A nanobody against an alphaproteobacterial amidase: how each replacement changed the predicted interface

The target was N-acetylmuramoyl-L-alanine amidase from Alphaproteobacteria, possibly one domain of it: MKFINKHKSLNYDKRCKRLSIKYIIIHYTAMRTDVEAINYLCNKNNQVSSHFLINRIGKIFNLVNVNYRAWHAGKSYWKKERDINSNSIGIEIDNSGYNLDFENYNSLQFKAFVKLLIFLKKKYKIKSHNILAHSDISPYRKIDPGEKFPWNKLSSKKIVTMPKLLGKKLSEKIEHHLNSLSFRSIEKKTLYMLEIIGYDVKQAKVGKKKFKTLIKAYQMHFRKSMVNGYLDNNTYEIIKGHFNQSLTI
The binder was a nanobody (VHH), numbered here sequentially along the chain rather than by an antibody scheme: QVQLQESGGGLVQAGGSLRLSCAASGRTDYVFAQGWFRQAPGKEREFVAAIDVIFGSTNYADSVKGRFTISRDNAKNTVYLQMNSLKPEDTAVYYCAAGRRLRVTRDAAYWGQGTQVTVSS

Structure prediction before any mutation:
């Protein structure tokens, strides 16, 4: 696999030896051009970087050697780990982002992203369910790559995992289990399930605004047809299916 | 953190029965499977039986199918292994285990201390 290597960031350090590469984290650049994004990620004063950037014509830049810890995740959490920079590969996709135009991810970017993901998954033995949004690991702080990221197309190619809805009988068995744990509200049941899936639910336990923010972050990845932060029955059932799926992997 | 406490081991004649118990305590809301492994002298620890906490489905090693039955009391977070028609080759230390799924030794996130089962001929 060939990468453009002429731009290198010095914003990296050693990965924590306790941790191995397990995740890929998807970002968007939130900038108008790849040149602007590359300059930002390679400027030592900004103290941020990623391993890869994919521009709007599908060129793949390698900015930091994957063996090193790039600084892409920020304050983050997933499945009880907070040093997500050490156990992940960061990929920035050239997109102006939500506060600008937030354009569709084009077919050249999609083709390049498919190739890069297949390569990295094989080389580092990264499981399909370990391809995550920045908004999954930092749901209260980050919204990238946003709901336009083609999770469903990647899932149809078996590159990432999307939750499967449960049939009525299995859904009822999970509900009975949740009741046996003394979770009486749909919100508490949801937070428990999201915690088991991997989310940091602490802020959402103590604030309705933070709960809405967490649900919106979940919906951007897993239910892009309804990204409003409200826990409707369909979102709840998707979370139940996701919870069940997370136990069998 | 989850703690596992085993009981019920002992000495029994071939053809006899024993019932092992394992109570889980602590953060038991993170336990999705409980089960048993065993280790005979000079051998590696091997899977015996497991039960899924949510669905109650069971799985057994071929060597114990039809003779051993695993069950769970959900209210007590306790699993039981009913061992019938015991054979001398069932002699081992039996370890309670807990985790997300249990099929092989590395699946277990938590272990009990072990209880000796000795089957005399």
């Amino acid at each position: 696999m060939k990468f453009i290597n002429k731009h290198k960031s010095l914003n990296y350090d050693k990965r924590c030896k306790r941790l191995s590469i397990k995740y890929i984290i998807i970002h968007y650049t939130a900038m108008r051009t790849d040149v602007e994004a590359i300059n930002y990620l390679c400027n030592k004063n900004n103290q941020v970087s990623s391993h890869f950037l994919i521009n709007r014509i599908g060129k793949i830049f390698n900015l930091v050697n994957v063996n090193y810890r790039a600084w892409h995740a920020g304050k983050s959490y997933w499945k009880k780990e907070r040093d997500i920079n050490s156990n992940s590969i960061g990929i920035e996709i050239d997109n102006s982002g939500y506060n600008l135009d937030f354009e569709n991810y084009n077919s050249l970017q999609f083709k390049a992203f498919v190739k890069l993901l297949i390569f990295l998954k094989k080389k580092y033995k990264i499981k399909s369910h370990n391809i995550l949004a920045h908004s999954d690991i930092s749901p209260y702080r980050k919204i990238d790559p946003g709901e336009k990221f083609p999770w469903n197309k990647l899932s149809s190619k078996k590159i990432v995992t999307m939750p499967k809805l449960l049939g009525k009988k299995l859904s009822e068995k999970i509900e009975h289990h949740l009741n046996s744990l003394s979770f009486r509200s749909i919100e508490k049941k949801t937070l428990y399930m999201l915690e088991i899936i991997g989310y940091d639910v602490k802020q959402a336990k103590v604030g309705k605004k933070k709960f809405k923010t967490l649900i919106k972050a979940y919906q951007m990845h897993f239910r892009k047809s309804m990204v409003n932060g409200y826990l409707d029955n369909n979102t709840y059932e998707i979370i139940k299916g996701h919870f069940n799926q997370s136990l069998t992997i | 953190q989850v703690q596992l406490q085993e009981s019920g081991g002992g000495l029994v004649q071939a053809g006899g029965s024993l019932r092992l118990s394992c109570a889980a305590s602590g953060r038991t809301d993170y336990v999705f499977a409980q089960g048993w492994f065993r280790q005979a002298p000079g051998k590696e620890r091997e899977f015996v039986a497991a039960i899924d906490v949510i669905f109650g489905s069971t799985n057994y090693a071929d060597s114990v199918k039809g003779r051993f039955t695993i069950s769970r009391d959900n209210a007590k977070n306790t699993v039981y292994l009913q061992m019938n028609s015991l054979k001398p080759e069932d002699t081992a230390v039996y370890y309670c285990a807990a985790g997300r799924r249990l099929r092989v030794t590395r699946d277990a996130a938590y272990w009990g201390q072990g209880t000796q089962v000795t089957v005399s001929s």

Everything reported here, structures and outcomes alike, was computed; nothing was measured, and whether any of these designs really binds is unknown.

The site on the target was built mostly from helices. One stretch supplied Leu170, Lys173, Ile174, His177 and Leu181, a second Tyr192, Glu195 and Ile196, and a third Phe243, Asn244, Ser246, Leu247 and Thr248. Lys79, Lys80 and Ile249 lay in loops nearby. The surface was therefore greasy in the middle, with lysines around it and one acid, Glu195.

In the starting binder, CDR1 placed Phe32 against the target's Ile196, Phe243 and Leu247. Tyr30 packed on Lys80 and Ile196 and hydrogen-bonded to Glu195, while Asp29 packed on Leu181 and used its backbone to hydrogen-bond to Tyr192. In CDR2, Ile54 sat on Ile174, His177 and Phe243, and Phe55 on Leu170, Lys173 and Ile174. In CDR3, Arg101 packed on Thr248 and its side chain bonded to that residue's backbone. Arg100 lay near Lys79, a pairing of like charges.

The first design combined Y30F and F32H, both in CDR1. Its predicted binding fell far below that of the starting binder, which remained the current lead. Tyr30 had held Glu195 through a hydrogen bond, and Phe32 had filled the greasy patch at Ile196, Phe243 and Leu247. With both replaced, the model no longer placed the binder reliably. Histidine is more polar than phenylalanine and probably suited that patch less well, though the pair was not separated.

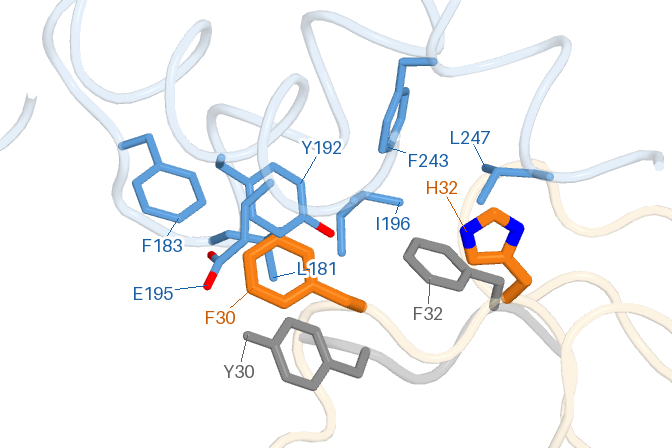
Close-up of Y30F and F32H, with the old side chains in gray, the new ones in orange and the target's Leu181, Phe183, Tyr192, Glu195, Ile196, Phe243 and Leu247 in blue. Each close-up shows one of several predicted models, with close polar atoms joined by dashes; the text follows the consensus of the predictions, so the two can differ.

The next design carried Y30F again, with F55Y in CDR2 and R101Y in CDR3. The effect was predicted to be strongly unfavorable for binding, and the lead was unchanged. Before the change, Tyr30 bonded to Glu195, Phe55 lay on Leu170, Lys173 and Ile174, and Arg101 gripped the backbone of Thr248. No trustworthy placement survived to show what the new side chains did. Phenylalanine at 30 lacks the hydroxyl needed for the old side-chain bond, which may have contributed.

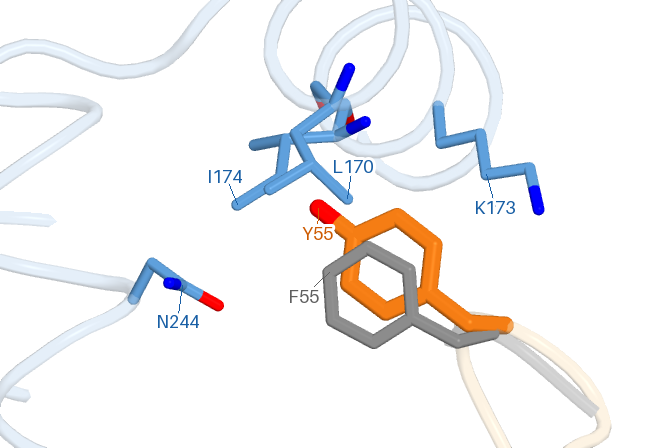
Close-up of F55Y with the target's Leu170, Lys173, Ile174 and Asn244.

D29E, Y30W and R100K came next, together. Predicted binding was about the same as the lead's, so the lead was kept. Glu29 preserved the backbone bond to Tyr192 and packed on that residue as well as Leu181. Trp30 gave up the hydrogen bond to Glu195 but packed on it, along with Lys80 and Ile196. Lys100 stayed near Lys79 with the same charge, and Arg101 lost its bond to the Thr248 backbone. The broad aromatic surface of tryptophan may have offset the lost polar contact at position 30.

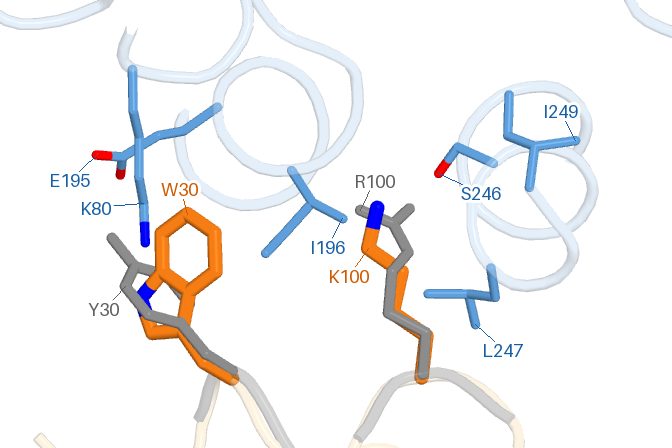
Close-up of Y30W and R100K with the target's Lys80, Glu195, Ile196, Ser246, Leu247 and Ile249.

Another design joined Y30T to two CDR2 replacements, I54F and F55L. Its hold on the target was predicted to be much looser, and it was not carried forward. In the lead, Ile54 occupied the space by Ile174, His177 and Phe243, with Phe55 beside it on Leu170, Lys173 and Ile174. The variant had no dependable pose. Threonine is much smaller than tyrosine and has no ring, so it probably could not cover Lys80 and Ile196 as before; the shares of the two CDR2 changes are unknown.

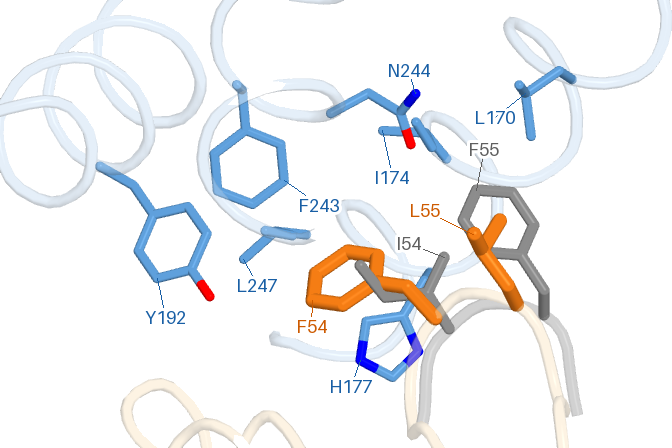
Close-up of I54F and F55L with the target's Leu170, Ile174, His177, Tyr192, Phe243, Asn244 and Leu247.

D29S and F32Y were then set together against the lead, and the prediction found the pair greatly inferior. The lead stood. Asp29 had packed on Leu181 and bonded to Tyr192 through its backbone, a kind of bond serine could in principle also make. Phe32 had been buried against Ile196, Phe243 and Leu247. The variant could not be positioned with confidence. Tyrosine keeps the ring but adds a polar hydroxyl, which may have been unwelcome among those greasy residues.

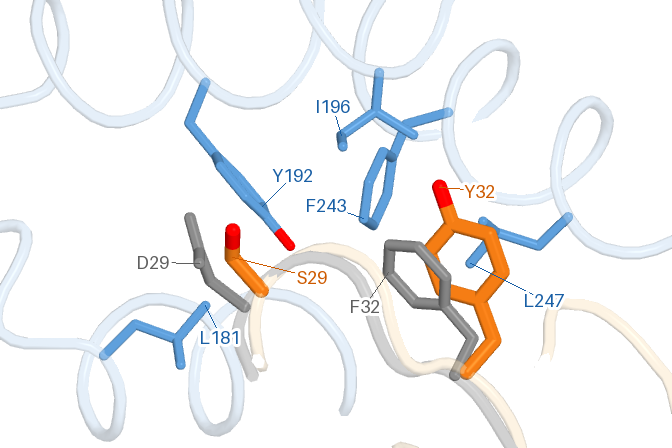
Close-up of F32Y and D29S with the target's Leu181, Tyr192, Ile196, Phe243 and Leu247.

With D29Y, I54W and F55Y engineered into the binder, the target was expected to find it a far looser partner. The lead again stayed as it was. These positions had covered Leu181 and Tyr192 at one side and the Leu170 to His177 stretch at the other, with Ile54 also reaching Phe243. The modelled complex offered no pose firm enough to assign new contacts. Tryptophan is far bulkier than isoleucine and may have been too large for the place Ile54 held.

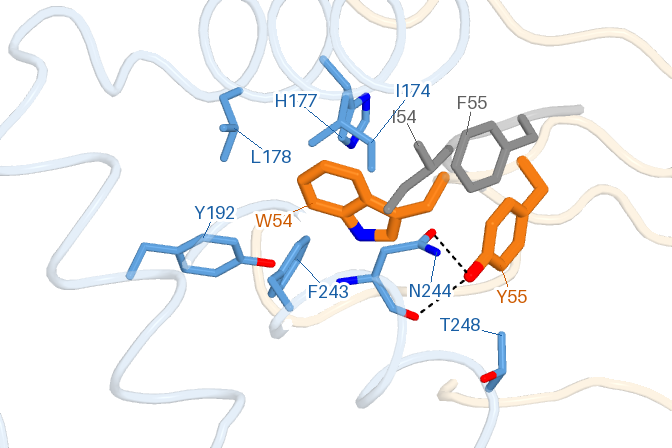
Close-up of I54W and F55Y with the target's Ile174, His177, Leu178, Tyr192, Phe243, Asn244 and Thr248.

The design with I54Y and R100Y was predicted to underperform the lead by a wide margin, and was dropped. Ile54 had been packed against Ile174, His177 and Phe243, while Arg100 had only a like-charged neighbor, Lys79. Removing that arginine might have looked harmless, yet the variant yielded no reliable arrangement at the interface. A larger side chain with a polar hydroxyl may have fitted poorly at 54, but the two changes cannot be told apart.

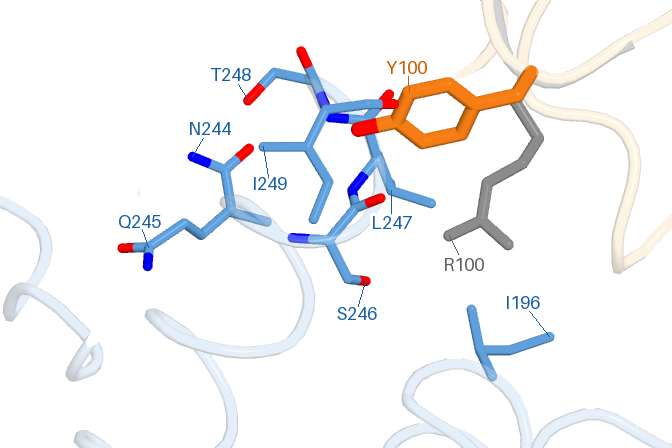
Close-up of R100Y with the target's Ile196, Asn244, Gln245, Ser246, Leu247, Thr248 and Ile249.

I54F, F55Y and R101Q followed as a set. The predicted effect was heavily unfavorable for binding, leaving the lead in place. The two CDR2 side chains had packed on the helix from Leu170 to His177, and Arg101 had bonded to the backbone of Thr248. None of the replacements could be assigned a confident contact. Glutamine is shorter than arginine and uncharged, so it may have failed to keep the hold on Thr248.

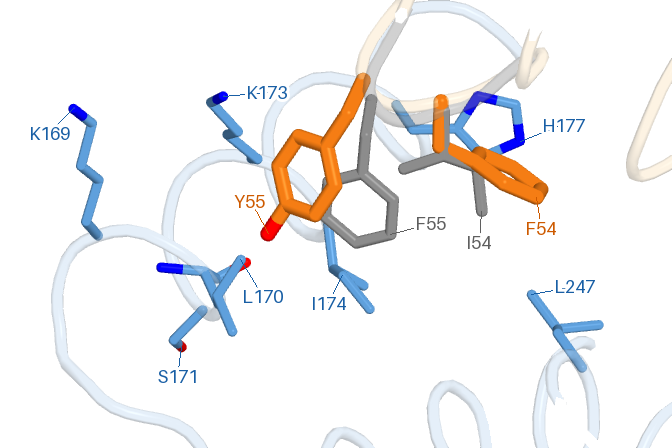
Close-up of F55Y and I54F with the target's Lys169, Leu170, Ser171, Lys173, Ile174, His177 and Leu247.

The following design paired Q34T in CDR1 with L102R in CDR3. Its hold on the target was predicted to be much tighter, and it became the current lead. Residue 34 had no steady target contact before or after. Leu102 had none either, but Arg102 packed on Leu247 and Thr248 and formed a backbone-to-backbone hydrogen bond with Leu247. Next to it, the side chain of Arg101 exchanged its bond to the Thr248 backbone for one to the backbone of Ile249. The longer arginine at 102 probably helped by reaching a surface that leucine had not, although Q34T was never tested alone.

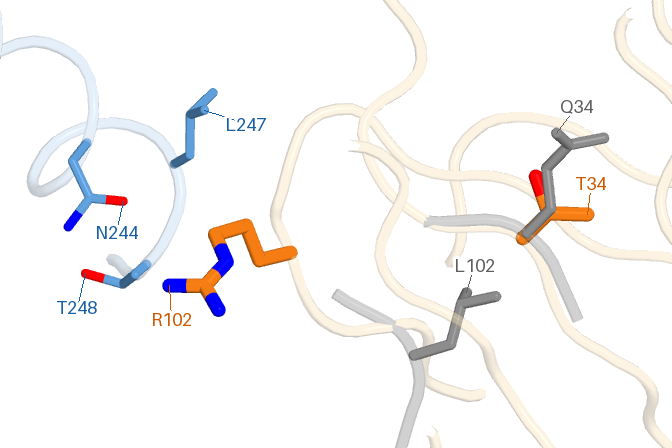
Close-up of L102R and Q34T with the target's Asn244, Leu247 and Thr248.

On this new lead, F32H, F55E and R101W were introduced together. Predicted binding was far weaker, and the lead carrying Q34T and L102R was retained. Phe32 and Phe55 had kept their original packing, while Arg101 now packed on Leu247 as well as bonding to the Ile249 backbone. The model lost any convincing pose. Glutamate at 55 would have put a charge where an aromatic ring had rested on Leu170 and Ile174, a likely poor match.

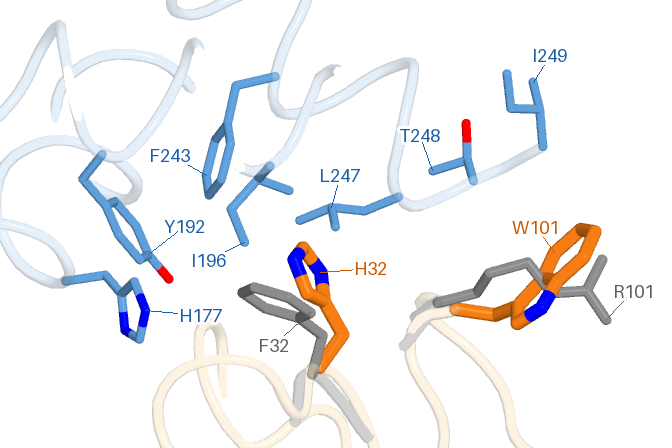
Close-up of F32H and R101W with the target's His177, Tyr192, Ile196, Phe243, Leu247, Thr248 and Ile249.

F55Y and R100Y were tried next, and in the prediction this pair was greatly inferior to the lead, which did not change. Here the pose was clear. Tyr55 still packed on Leu170 and Lys173, lost Ile174, and gained a hydrogen bond to Asn244. Tyr100 bonded to Lys80, where Arg100 had presented a like charge. On paper, these look like fair exchanges, and the contacts do not explain so large a loss.

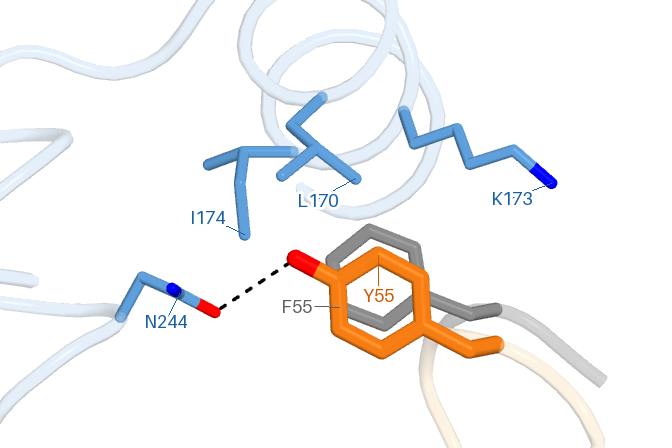
Close-up of F55Y with the target's Leu170, Lys173, Ile174 and Asn244.

Then came Y30H, F55W and S57T. This design was predicted to outperform the lead, and all three replacements were carried forward. His30 kept packing on Ile196 and rested on Glu195, but gave up the hydrogen bond to Glu195 and the contact with Lys80. Trp55 changed neighbors: it hydrogen-bonded to Asn244, bonded to Lys173 through its backbone, and packed on Leu247 and Thr248. Ile54 added Lys173 to its contacts, Arg102 lost its packing on Leu247, and residue 57 touched nothing steadily in either form. The gain may have come largely from tryptophan, which is broad and can also hydrogen-bond, but the set was not broken apart.

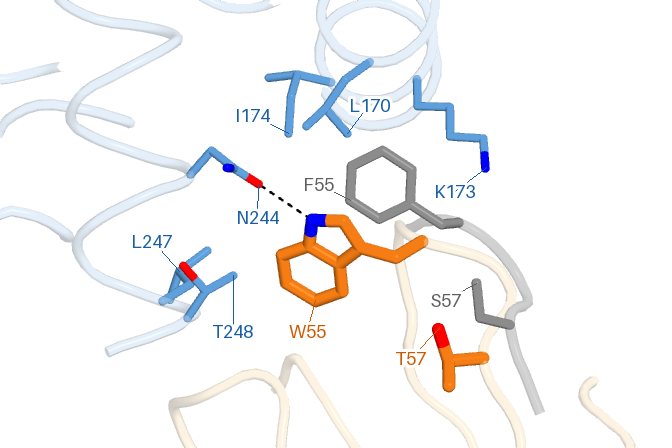
Close-up of F55W and S57T with the target's Leu170, Lys173, Ile174, Asn244, Leu247 and Thr248.

H30R, W55F and G99D were applied to that lead. Predicted binding was weaker, and the lead was kept. Arg30 formed a salt bridge with Glu195 and packed on Ile196, but also sat near the like-charged Lys80. Phe55 returned to Leu170, Lys173 and Ile174, without the bonds to Asn244 and Lys173. Arg102 regained Leu247, Ile54 lost Lys173, and residue 99 had no steady contact. Phenylalanine cannot make a side-chain hydrogen bond to Asn244, which may be part of the deficit.

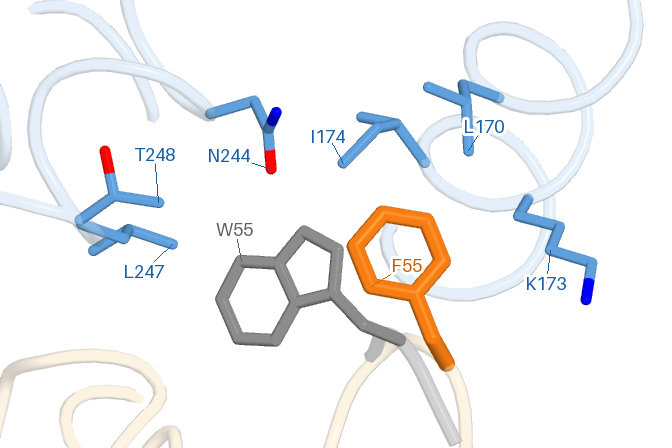
Close-up of W55F with the target's Leu170, Lys173, Ile174, Asn244, Leu247 and Thr248.

The design with R27I, F32L and W55Q was predicted to be a far looser partner for the target, so the lead held. In that lead, Arg27 made a salt bridge with Glu195 while lying near Lys80, Phe32 filled its greasy patch, and Trp55 spanned Asn244, Leu247 and Thr248. The variant could not be docked with any assurance. Isoleucine has no charge with which to answer Glu195, a plausible contributor among three simultaneous changes.

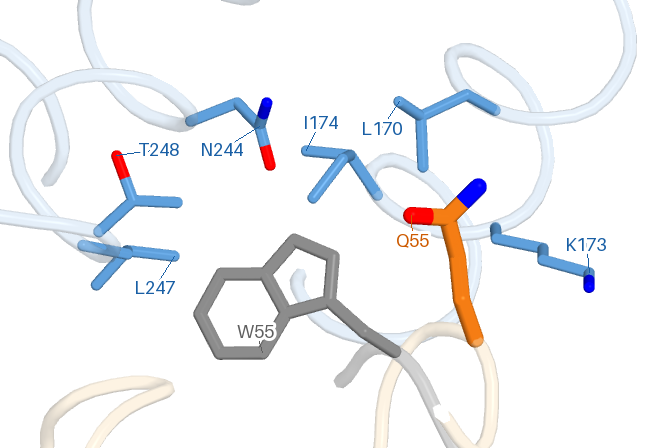
Close-up of W55Q with the target's Leu170, Lys173, Ile174, Asn244, Leu247 and Thr248.

F32L returned with V53I in CDR2. The predicted effect on binding was again strongly unfavorable, and nothing was carried forward. Leu32 still packed on Phe243 and Leu247 but lost Ile196. Val53 had only grazed His177, and Ile53 had no steady contact. Around them, His30 lost Ile196, Ile54 lost Lys173, and Trp55 traded its backbone bond to Lys173 for packing on Lys173 and Ile174; Arg102 packed on Leu247 once more. Leucine lacks the flat ring of phenylalanine, which probably left the Ile196 side less well covered.

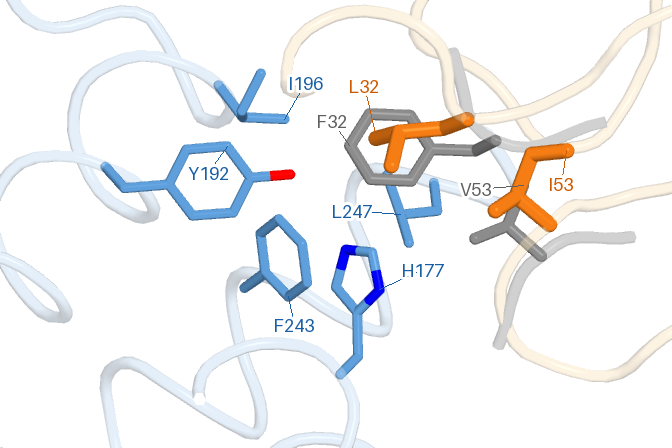
Close-up of F32L and V53I with the target's His177, Tyr192, Ile196, Phe243 and Leu247.

I54F, W55D and R102E were also combined on the lead. The resulting binder was predicted to fall far short of it, and the lead was unchanged. Ile54 had packed on Lys173, Ile174, His177 and Phe243, Trp55 had bonded to Asn244, and Arg102 had met Leu247 and Thr248. No credible pose remained for the replacements. Aspartate is small and charged, so it probably could not stand in for tryptophan's broad packing on Leu247 and Thr248.

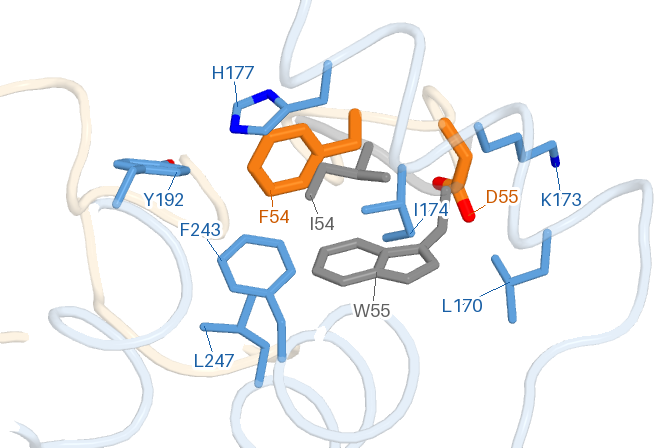
Close-up of W55D and I54F with the target's Leu170, Lys173, Ile174, His177, Tyr192, Phe243 and Leu247.

The best design overall was therefore the one carrying Y30H, Q34T, F55W, S57T and L102R, predicted to bind far better than the starting binder: QVQLQESGGGLVQAGGSLRLSCAASGRTDHVFATGWFRQAPGKEREFVAAIDVIWGTTNYADSVKGRFTISRDNAKNTVYLQMNSLKPEDTAVYYCAAGRRRRVTRDAAYWGQGTQVTVSS

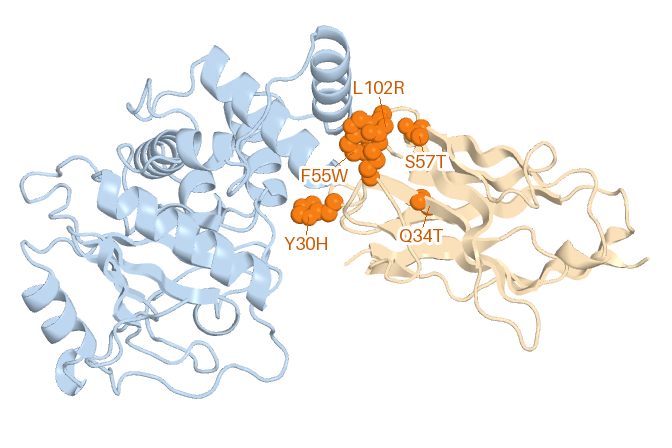
The whole final complex, with the target in pale blue, the binder in pale orange and the side chains that differ from the start as orange spheres.

Taken together, the predictions favor a binder that covers the greasy center of this site and keeps its polar contacts at the edges. At position 32 they favor phenylalanine against Ile196, Phe243 and Leu247; designs with histidine, tyrosine or leucine there all fell far behind, though always with other changes. At 54 they favor isoleucine against Ile174, His177 and Phe243, since every design with a larger aromatic there did badly, again in company.

Position 55 wants a broad aromatic side chain. Tryptophan appeared in the best design and phenylalanine served in the earlier ones, whereas designs with tyrosine, leucine, glutamine or an acid lost heavily. A hydrogen bond to Asn244 is not enough by itself, because Tyr55 made one in a poor design. Position 30 is more forgiving: tryptophan and histidine both appeared in designs that held up without the tyrosine's bond to Glu195, while those with phenylalanine or threonine did not.

In CDR3, the predictions favor arginine at 102, reaching Leu247 and Thr248, and arginine at 101, bonding to the backbone at the end of that helix or just beyond it. At 100, lysine was tolerated in place of arginine, but both designs with tyrosine were poor despite the nearby lysines. Arg27, facing Glu195, and an acid at 29 also look worth keeping, on thinner evidence. What to avoid, as far as these predictions go, is polar or charged side chains in the greasy center and bulk at 54. Because nearly every result came from combined replacements, single changes at 32, 54, 55 and 102 would be the most informative to examine next.